Substitutions in a minibinder designed against bacterial elongation factor Ts

The starting design was an 84-residue, four-helix minibinder that lay against bacterial elongation factor Ts mainly through its third and fourth helices. All structures and binding effects described here were computed, and none was measured.

Target sequence: MEISIDLIKKLREKTGISIAECKKALIEKGGDEGKALEFLRKKGEEVMAAKAERTTKSGIIGFYLHADLKQAALVKLLCETDFVARNEEFKTLAHDLAMQIVALNPQWVSPSDVPESIIKKEKEIYLRELDKKKPKTIKEKIIDGKLAKFYRVNCLLKQSFIKQEDLTIEQLMADYVNKLGEKIEVKEFVRLKI

Starting design: GVPEEIEEAVEKMLRVQKEEGPDSPEFRAQTERAYNRVLELAKQLTEKEFINVHTDFAARQSHDDAGKATYVFERAMKELGWIK

Backbone model:
């Protein structure tokens, strides 16, 4: 099956994943861009999970200063080797993450970083807002849904990417891990706003 | 197919990385050698033909090695203005 170069490049622009992987995905999915995108995203999640226990001993600090000079962020983006740390696409990721942090003001990197005391306080608020007559299992599902929304707002990895809204930051990271072949993680970030 | 010169150069780059580490002078030298070989091939091929060479090479590699090889193949494509 012959896949057009334009389709391969379009998929690469959406995902940041290598030309070779994009072509392979399109061939496996019969030229269907939507199915190829889903395949690549799912593969990236599997690869990222498989690398979760690796040690990241290199990285860069990403930086973004908004044009008004009143908002800025720094992000510590880690990888396994200096080879990836010097890569131009890795630098682009670091900059995009800093810009995301300025724009959407996440409080934590991931849900696992949220202190248990904060989770308890949020759950107490949600419980007080619920109809007391609802069964316990229904209440728990509603509370879980409200927590998921809390994470989508406040955790960087769960936010929608401002440059491509159909992509979460977690999926963006997974796409880069798939392309670059190393574990990549956000260690921490800081944001300043006047 | 992957031309033997390209296969040899890129696989040596990958092997040297594993044996001597990504910060070694030998790995840096082999990366530049591999890139120069890959760029010369890219100049002789259409974009479509070159993508096929990259894809065929990557299909025979581990996920980690394919990711590392991407640097030299896509660096050549960027040099030729085929991708950004």
């Amino acid at each position: 099956m012959e896949i057009s170069i334009d389709l391969i490049k379009k998929l690469r622009e959406k995902t940041g994943i290598s030309i070779a992987e994009c072509k392979k995905a399109l061939i496996e999915k019969g030229g269907d861009e939507g199915k190829a995108l889903e395949f690549l995203r799912k593969k990236g999640e599997e690869v990222m999970a498989a690398k979760a226990e690796r040690t990241t001993k290199s990285g860069i600090i990403g930086f973004y200063l908004h044009a008004d000079l009143k908002q800025a962020a720094l992000v510590k983006l880690l990888c396994e080797t200096d080879f990836v740390a010097r890569n131009e696409e890795f630098k682009t990721l670091a900059h995009d993450l800093a810009m995301q942090i300025v724009a959407l003001n996440p409080q934590w990197v991931s849900p696992s970083d949220v202190p248990e005391s904060i989770i308890k306080k949020e759950k107490e608020i949600y419980l007080r807002e619920l109809d007391k007559k609802k069964p316990k299992t229904i209440k728990e599902k509603i509370i879980d849904g409200k927590l998921a929304k809390f994470y989508r707002v406040n955790c960087l990895l769960k936010q929608s990417f401002i440059k491509q809204e159909d992509l979460t930051i977690e999926q963006l990271m997974a796409d880069y891990v798939n392309k670059l072949g190393e574990k990549i993680e956000v260690k921490e970030f800081v944001r300043l706003k006047i | 197919g992957v031309p033997e010169e390209i296969e040899e150069a890129v696989e040596k780059m990958l092997r040297v990385q594993k044996e001597e580490g990504p910060d070694s002078p030998e790995f840096r030298a082999q990366t530049e050698r591999a890139y120069n070989r890959v760029l010369e091939l890219a100049k002789q091929l259409t974009e479509k033909e070159f993508i096929n060479v990259h894809t065929d090479f990557a299909a025979r590699q581990s996920h980690d090695d394919a990711g590392k090889a991407t640097y030299v193949f896509e660096r050549a494509m960027k040099e030729l203005g085929w991708i950004k």

Binder helix 3 rested on target I5, I19 and A20, with polar contacts to target K9 and K23. Helix 4 met target R12, K51, R54, F83 and the stretch around N178. Substitutions always refer to the binder, and each mutant was made from and compared with the current lead, the best design up to that point.

1. The first mutant combined H54Y and A69I. In helix 3, H54 had rested against target A20, while A69 in helix 4 had no steady partner. With these substitutions, predicted affinity increased, and the mutant became the current lead. Y54 covered target I19 as well as A20, and binder T55 gained contact with both. The larger ring probably buried this hydrophobic patch better, although I69, still without a partner, was not tested separately.

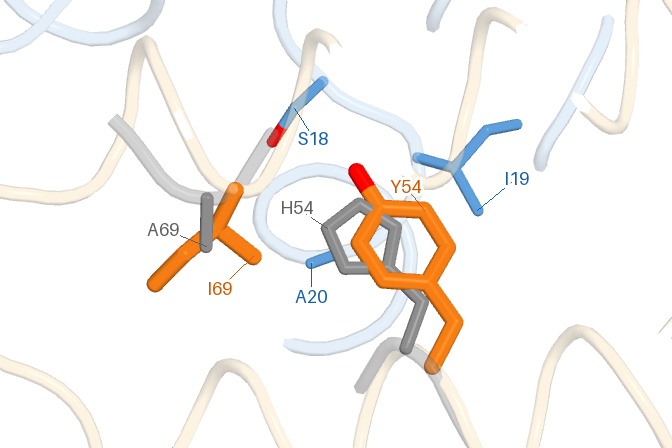
H54Y and A69I are shown with target S18, I19 and A20, with old side chains in gray, new ones in orange and target residues in blue. These views use one predicted model apiece and draw its polar contacts as dashes; the discussion ignores those that don't recur across predictions.

2. The binder was altered by K68S in helix 4 and I83E in the C-terminal loop. K68 had lain against target F83, and I83 against target K9 and R12. The modelled grip loosened, and the lead was kept. E83 formed a salt bridge with target R12, but S68 only grazed target F83. The new charge pair may not have repaid the lost nonpolar packing.

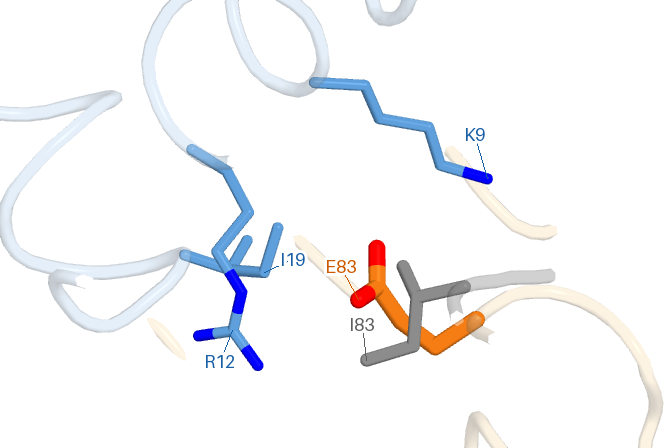
I83E is shown with target K9, R12 and I19.

3. D23S, H63T, G67W and I83D were introduced together. Loop residue D23 had contacted target D82 and R86, and I83 target K9 and R12. In helix 4, H63 had met target V47 and N178, and G67 had shared a backbone hydrogen bond with target L180. Predicted binding worsened greatly, and the mutant could not be placed reliably. Tryptophan may have obstructed the close approach of the backbones, but its effect was not isolated.

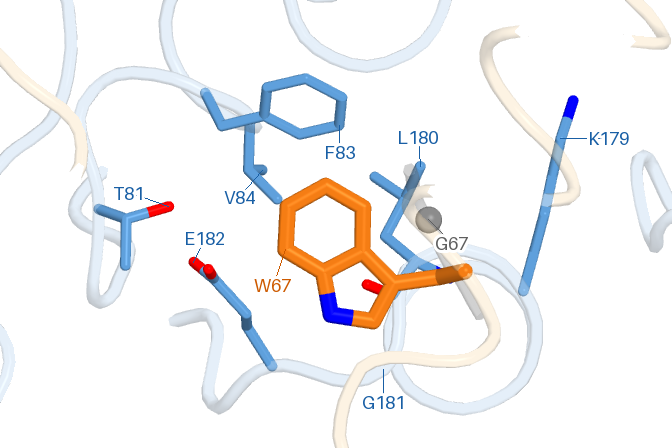
G67W is shown with target F83, V84 and K179 to E182.

4. This mutant carried R28E, T55K, D64E and K68H. R28 in helix 2 had sat near target R86, and T55 had hydrogen-bonded to target K23. D64 in helix 4 had formed salt bridges with target K51 and R54, and K68 had touched target F83. The set was predicted to be strongly affinity-reducing, and no dependable bound arrangement emerged. Placing a lysine beside target K23 and disturbing the D64 bridges were both plausible causes.

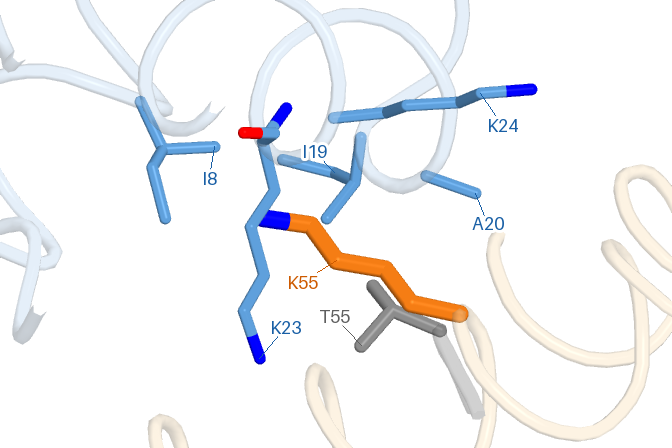
T55K is overlaid on the earlier design's pose, with target I19, A20, K23 and K24.

5. R28W was paired with E74I. R28 had faced the like charge of target R86, while E74 in helix 4 had paired with target R12 and hydrogen-bonded to the backbone of target I19. Computed affinity fell far below that of the current lead, and the binder's position became uncertain. Isoleucine can make neither polar interaction, which probably contributed.

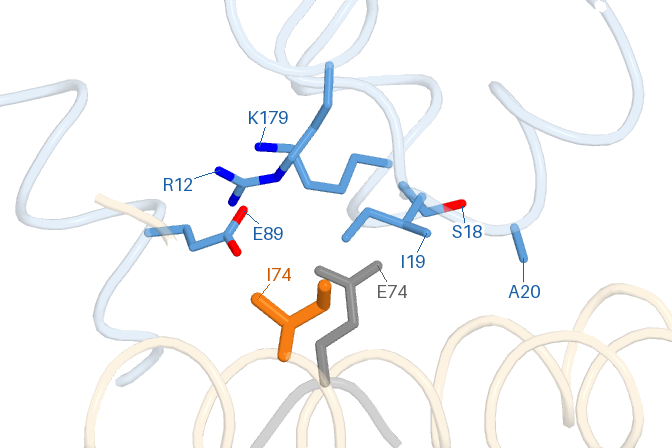
E74I is shown with target R12, S18, I19 and K179.

6. E20K changed a helix 1 residue with no steady target contact, and H63Q changed the histidine that met target V47 and N178. The pair was predicted to leave the binder holding the target more tightly, and both were carried forward. Q63 kept the contact with target V47 and the bond to the target N178 backbone, and gained a hydrogen bond to target K51. A flexible amide may have linked these partners better than the ring had.

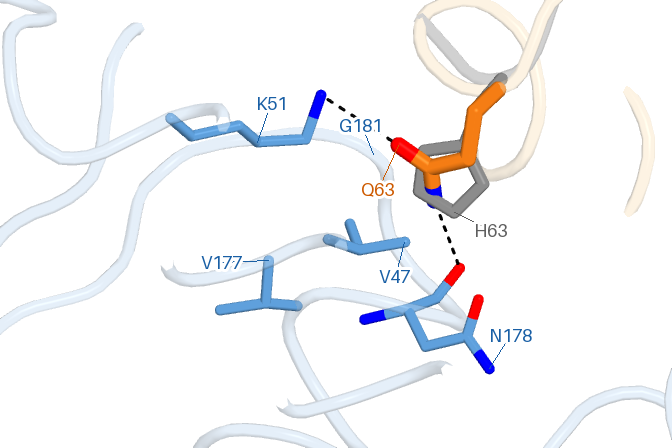
H63Q is shown with target V47, K51 and N178.

7. D64E lengthened the acid paired with target K51 and R54, and Y71M replaced a helix 4 ring resting on target F83. With these substitutions, expected affinity decreased. M71 reached target F83, N87 and L180, but E64 lost its salt bridges, and the hydrogen bonds from Q63 to target K51 and from G67 to target L180 disappeared. Glutamate may have had the appropriate charge but an unsuitable reach.

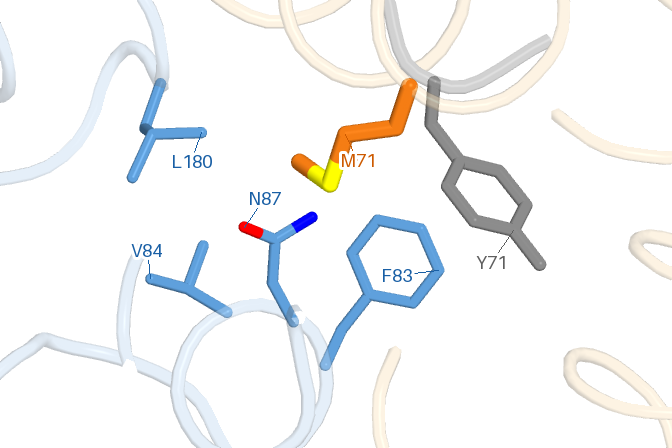
Y71M is shown with target F83, V84, N87 and L180.

8. The binder was altered by F27Y and G67F. F27 in helix 2 had touched target F83, and G67 had bonded to the backbone of target K179 and L180. Its predicted grip weakened. Y27 stayed on target F83, and F67 spread over target N178 to G181, but the backbone bonds were lost, as were the contacts of Q63 with target V47 and K51. Added bulk at binder position 67 seemed to hold the two backbones apart.

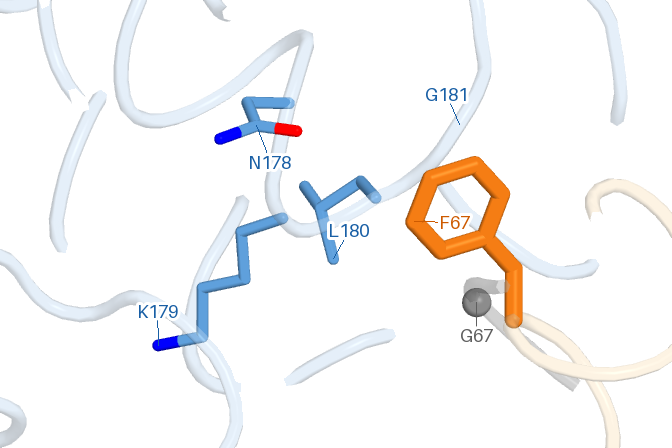
G67F is shown with target N178, K179, L180 and G181.

9. Y54W and I83D replaced residues lying on target I19 and A20 and on target K9 and R12, respectively. Modelled binding worsened sharply. W54 kept the same partners, but D83 only brushed target R12, and T55 lost its hydrogen bond to target K23. The short acid probably could not replace the packing of isoleucine, and the indole may also have disturbed helix 3.

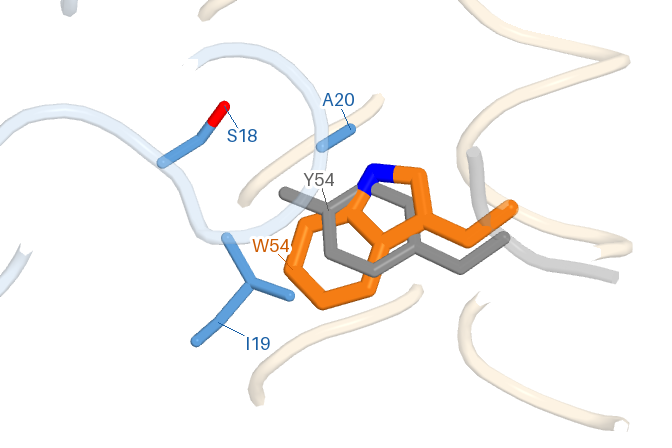
Y54W is shown with target S18, I19 and A20.

10. N52D, T55S, R60K and T70S were made together. In helix 3, N52 and T55 had hydrogen-bonded to target K23, and R60 had no steady partner. T70 in helix 4 had touched target S18 and K179. The set was predicted to be affinity-enhancing and gave the new lead. D52 formed a salt bridge with target K23, S55 kept its hydrogen bond, K60 stayed free and S70 made only faint contact. The added charge pair was the likeliest explanation, though it was not tested alone.

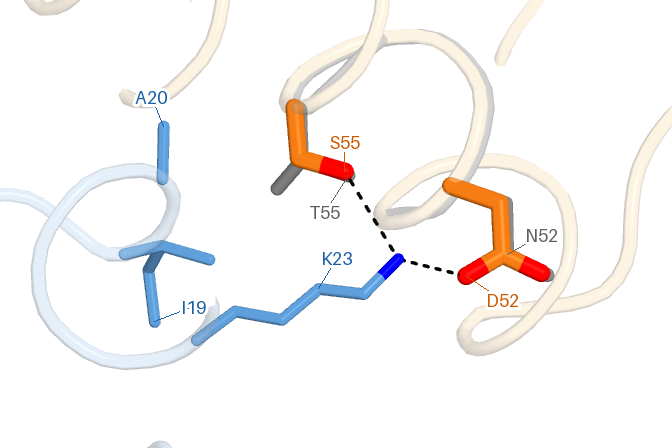
T55S and N52D are shown with target I19, A20 and K23.

11. Y54A removed the ring covering target I19 and A20, and K68T shortened the side chain on target F83. Predicted affinity was greatly diminished relative to the current lead, with no reliable placement of the binder. Both substitutions took away material from hydrophobic contacts, which may have left too little to anchor the helices.

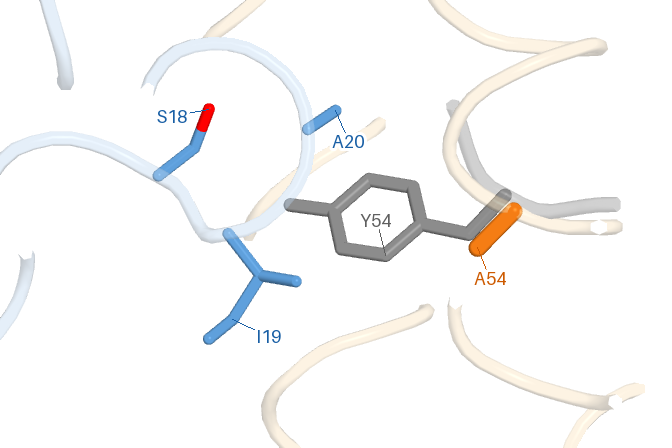
Y54A is shown with target S18, I19 and A20.

12. S70V was combined with I83Y. S70 had skimmed target S18 and K179, and I83 had rested on target K9 and R12. The pair was expected to leave the binder attached much less tightly. V70 settled against target K179, but G67 lost its backbone bond to that residue, and Y83 made only glancing contacts. Valine may have crowded the backbone pairing, or tyrosine may have fitted the isoleucine site poorly.

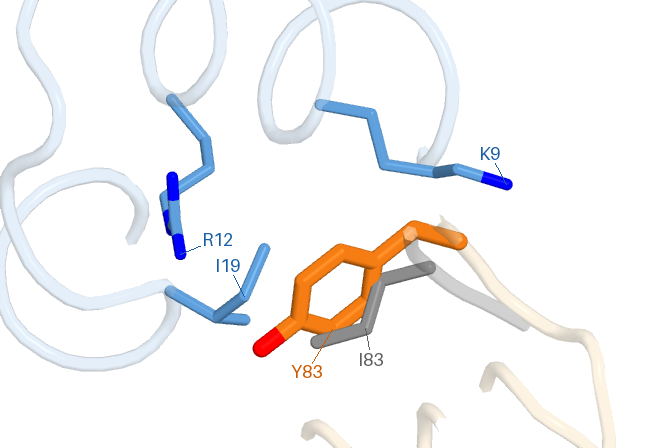
I83Y is shown with target K9, R12 and I19.

13. R28V removed the positive charge near target R86, and D52P replaced the acid paired with target K23. With both present, computed affinity decreased. V28 had no lasting contact, and P52 scarcely reached target K23. Losing the salt bridge and placing proline in a helix probably outweighed any relief of repulsion.

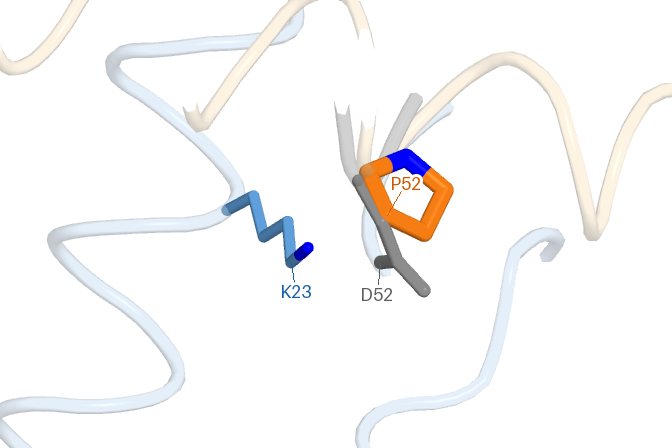
D52P is shown with target K23.

14. The binder was altered by I51F and Q63Y. I51 in helix 3 had sat against target I5 and I19, and Q63 had hydrogen-bonded to target K51 and the backbone of target V177 and N178. The predicted grip loosened greatly, and no trustworthy complex was obtained. Either aromatic ring may have been too large for its site.

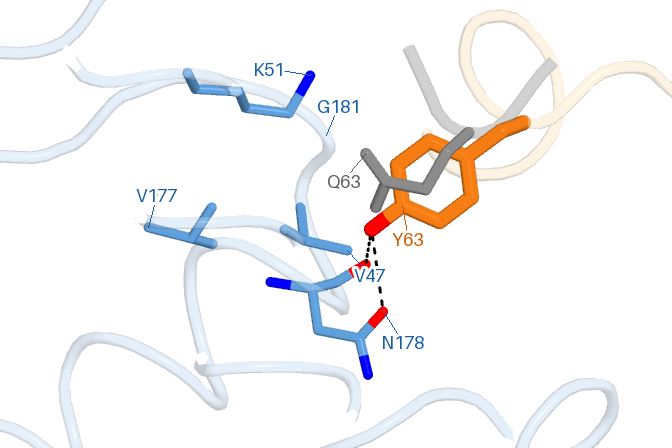
Q63Y is shown with target V47, K51, V177 and N178.

15. This mutant carried A58L, Q63V, D64L and G67E. A58 had lightly touched target A20, while Q63, D64 and G67 had together engaged target K51, R54 and the backbone from V177 to L180. Predicted binding worsened greatly, and the binding mode was left unresolved. The substitutions probably dismantled the polar network of helix 4, although their shares could not be separated.

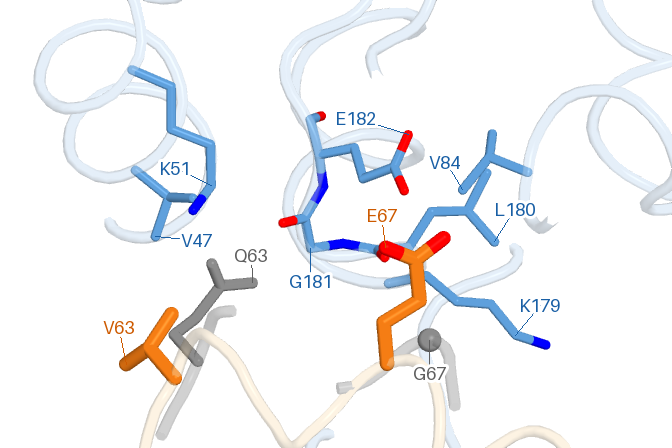
Q63V and G67E are overlaid on the earlier design's pose, with target V47, K51 and K179 to E182.

16. I51W was paired with M77V. I51 had contacted target I5 and I19, and M77 in helix 4 had also touched target I19. The pair was computed to be strongly affinity-reducing. Both positions kept their partners and W51 also reached target I8 and K9, while Q63 lost its bond to the target V177 backbone. These contacts did not explain so large a loss, though crowding by tryptophan was possible.

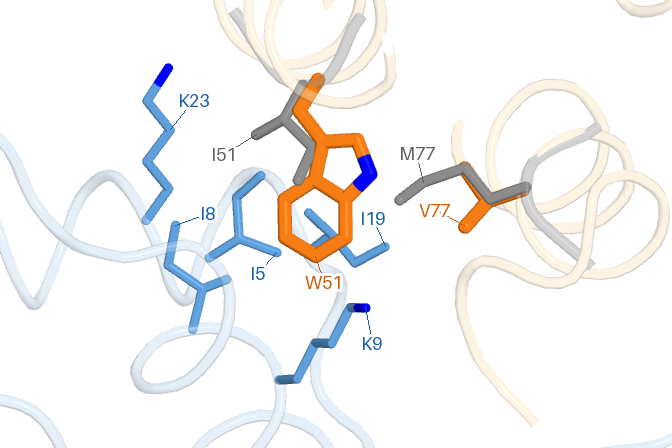
I51W and M77V are shown with target I5, I8, K9 and I19.

17. V10A changed a helix 1 residue with no steady target contact. K48E reversed the charge of a helix 3 residue that had touched target I5 and formed a salt bridge with target E2. Predicted affinity improved over the current lead, and both substitutions were retained. E48 still touched target I5 but now faced the like charge of target E2. Elsewhere, K68 regained a salt bridge with target E182, and D23 gained contact with target T81 while losing its bridge to target R86. The contacts offered no clear reason for the gain.

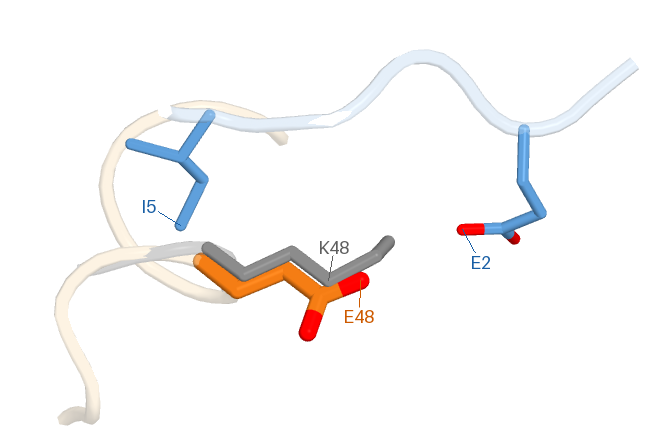
K48E is shown with target E2 and I5.

18. S55V was combined with D64E. S55 had touched target A20 and hydrogen-bonded to target K23, and D64 had bridged target K51 and R54. The pair was predicted to leave the binder holding on far less tightly. V55 lost the hydrogen bond, and E64 kept only the bridge to target R54 while approaching the like charge of target E80. Q63 again lost its bond to target K51, which suggested that the longer acid disturbed its neighbours.

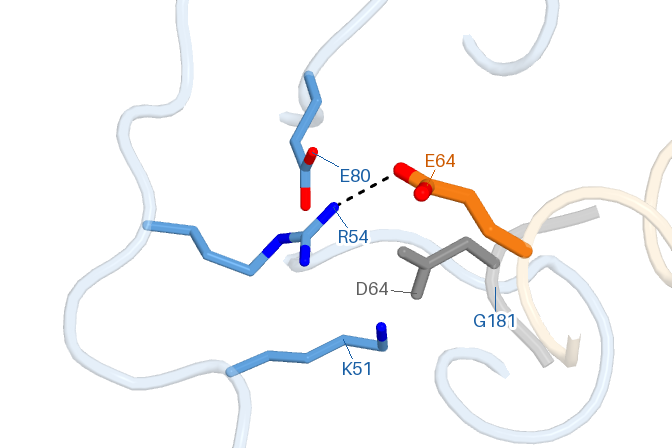
D64E is shown with target K51, R54 and E80.

Mutant 17 was the best design overall and was predicted to bind far better than the starting design, with a confidently modelled interface. It carried V10A, E20K, K48E, N52D, H54Y, T55S, R60K, H63Q, A69I and T70S.

Final design: GVPEEIEEAAEKMLRVQKEKGPDSPEFRAQTERAYNRVLELAKQLTEEEFIDVYSDFAAKQSQDDAGKISYVFERAMKELGWIK

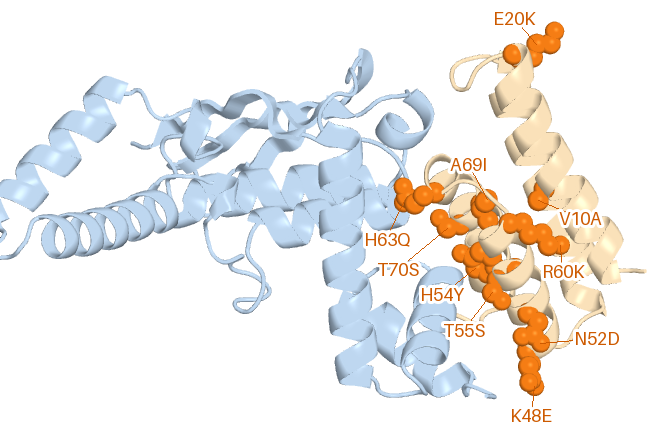
The whole final complex is shown with the target in pale blue, the binder in pale orange and side chains that differ from the start as orange spheres.

Because every mutant carried several substitutions, preferences at single positions remained inferences. On binder helix 3, the predictions favored a medium aliphatic residue at 51 and tyrosine at 54 over target I5, I19 and A20, with aspartate at 52 and a small hydroxyl side chain at 55 for target K23. On helix 4, they favored glutamine at 63 for target K51 and the V177 and N178 backbone, aspartate at 64 for target K51 and R54, and glycine at 67 for backbone pairing with target K179 and L180. The favored designs also kept binder F27, K68 and Y71 against target F83, E74 paired with target R12, and I83 along target K9 and R12.

The predictions disfavored mutants with aromatic residues at binder position 51, larger residues at 67, glutamate at 64, shorter side chains at 68, proline at 52, or an acid or tyrosine at 83. Additional contacts did not make up for substitutions that cost the interface its backbone hydrogen bonds.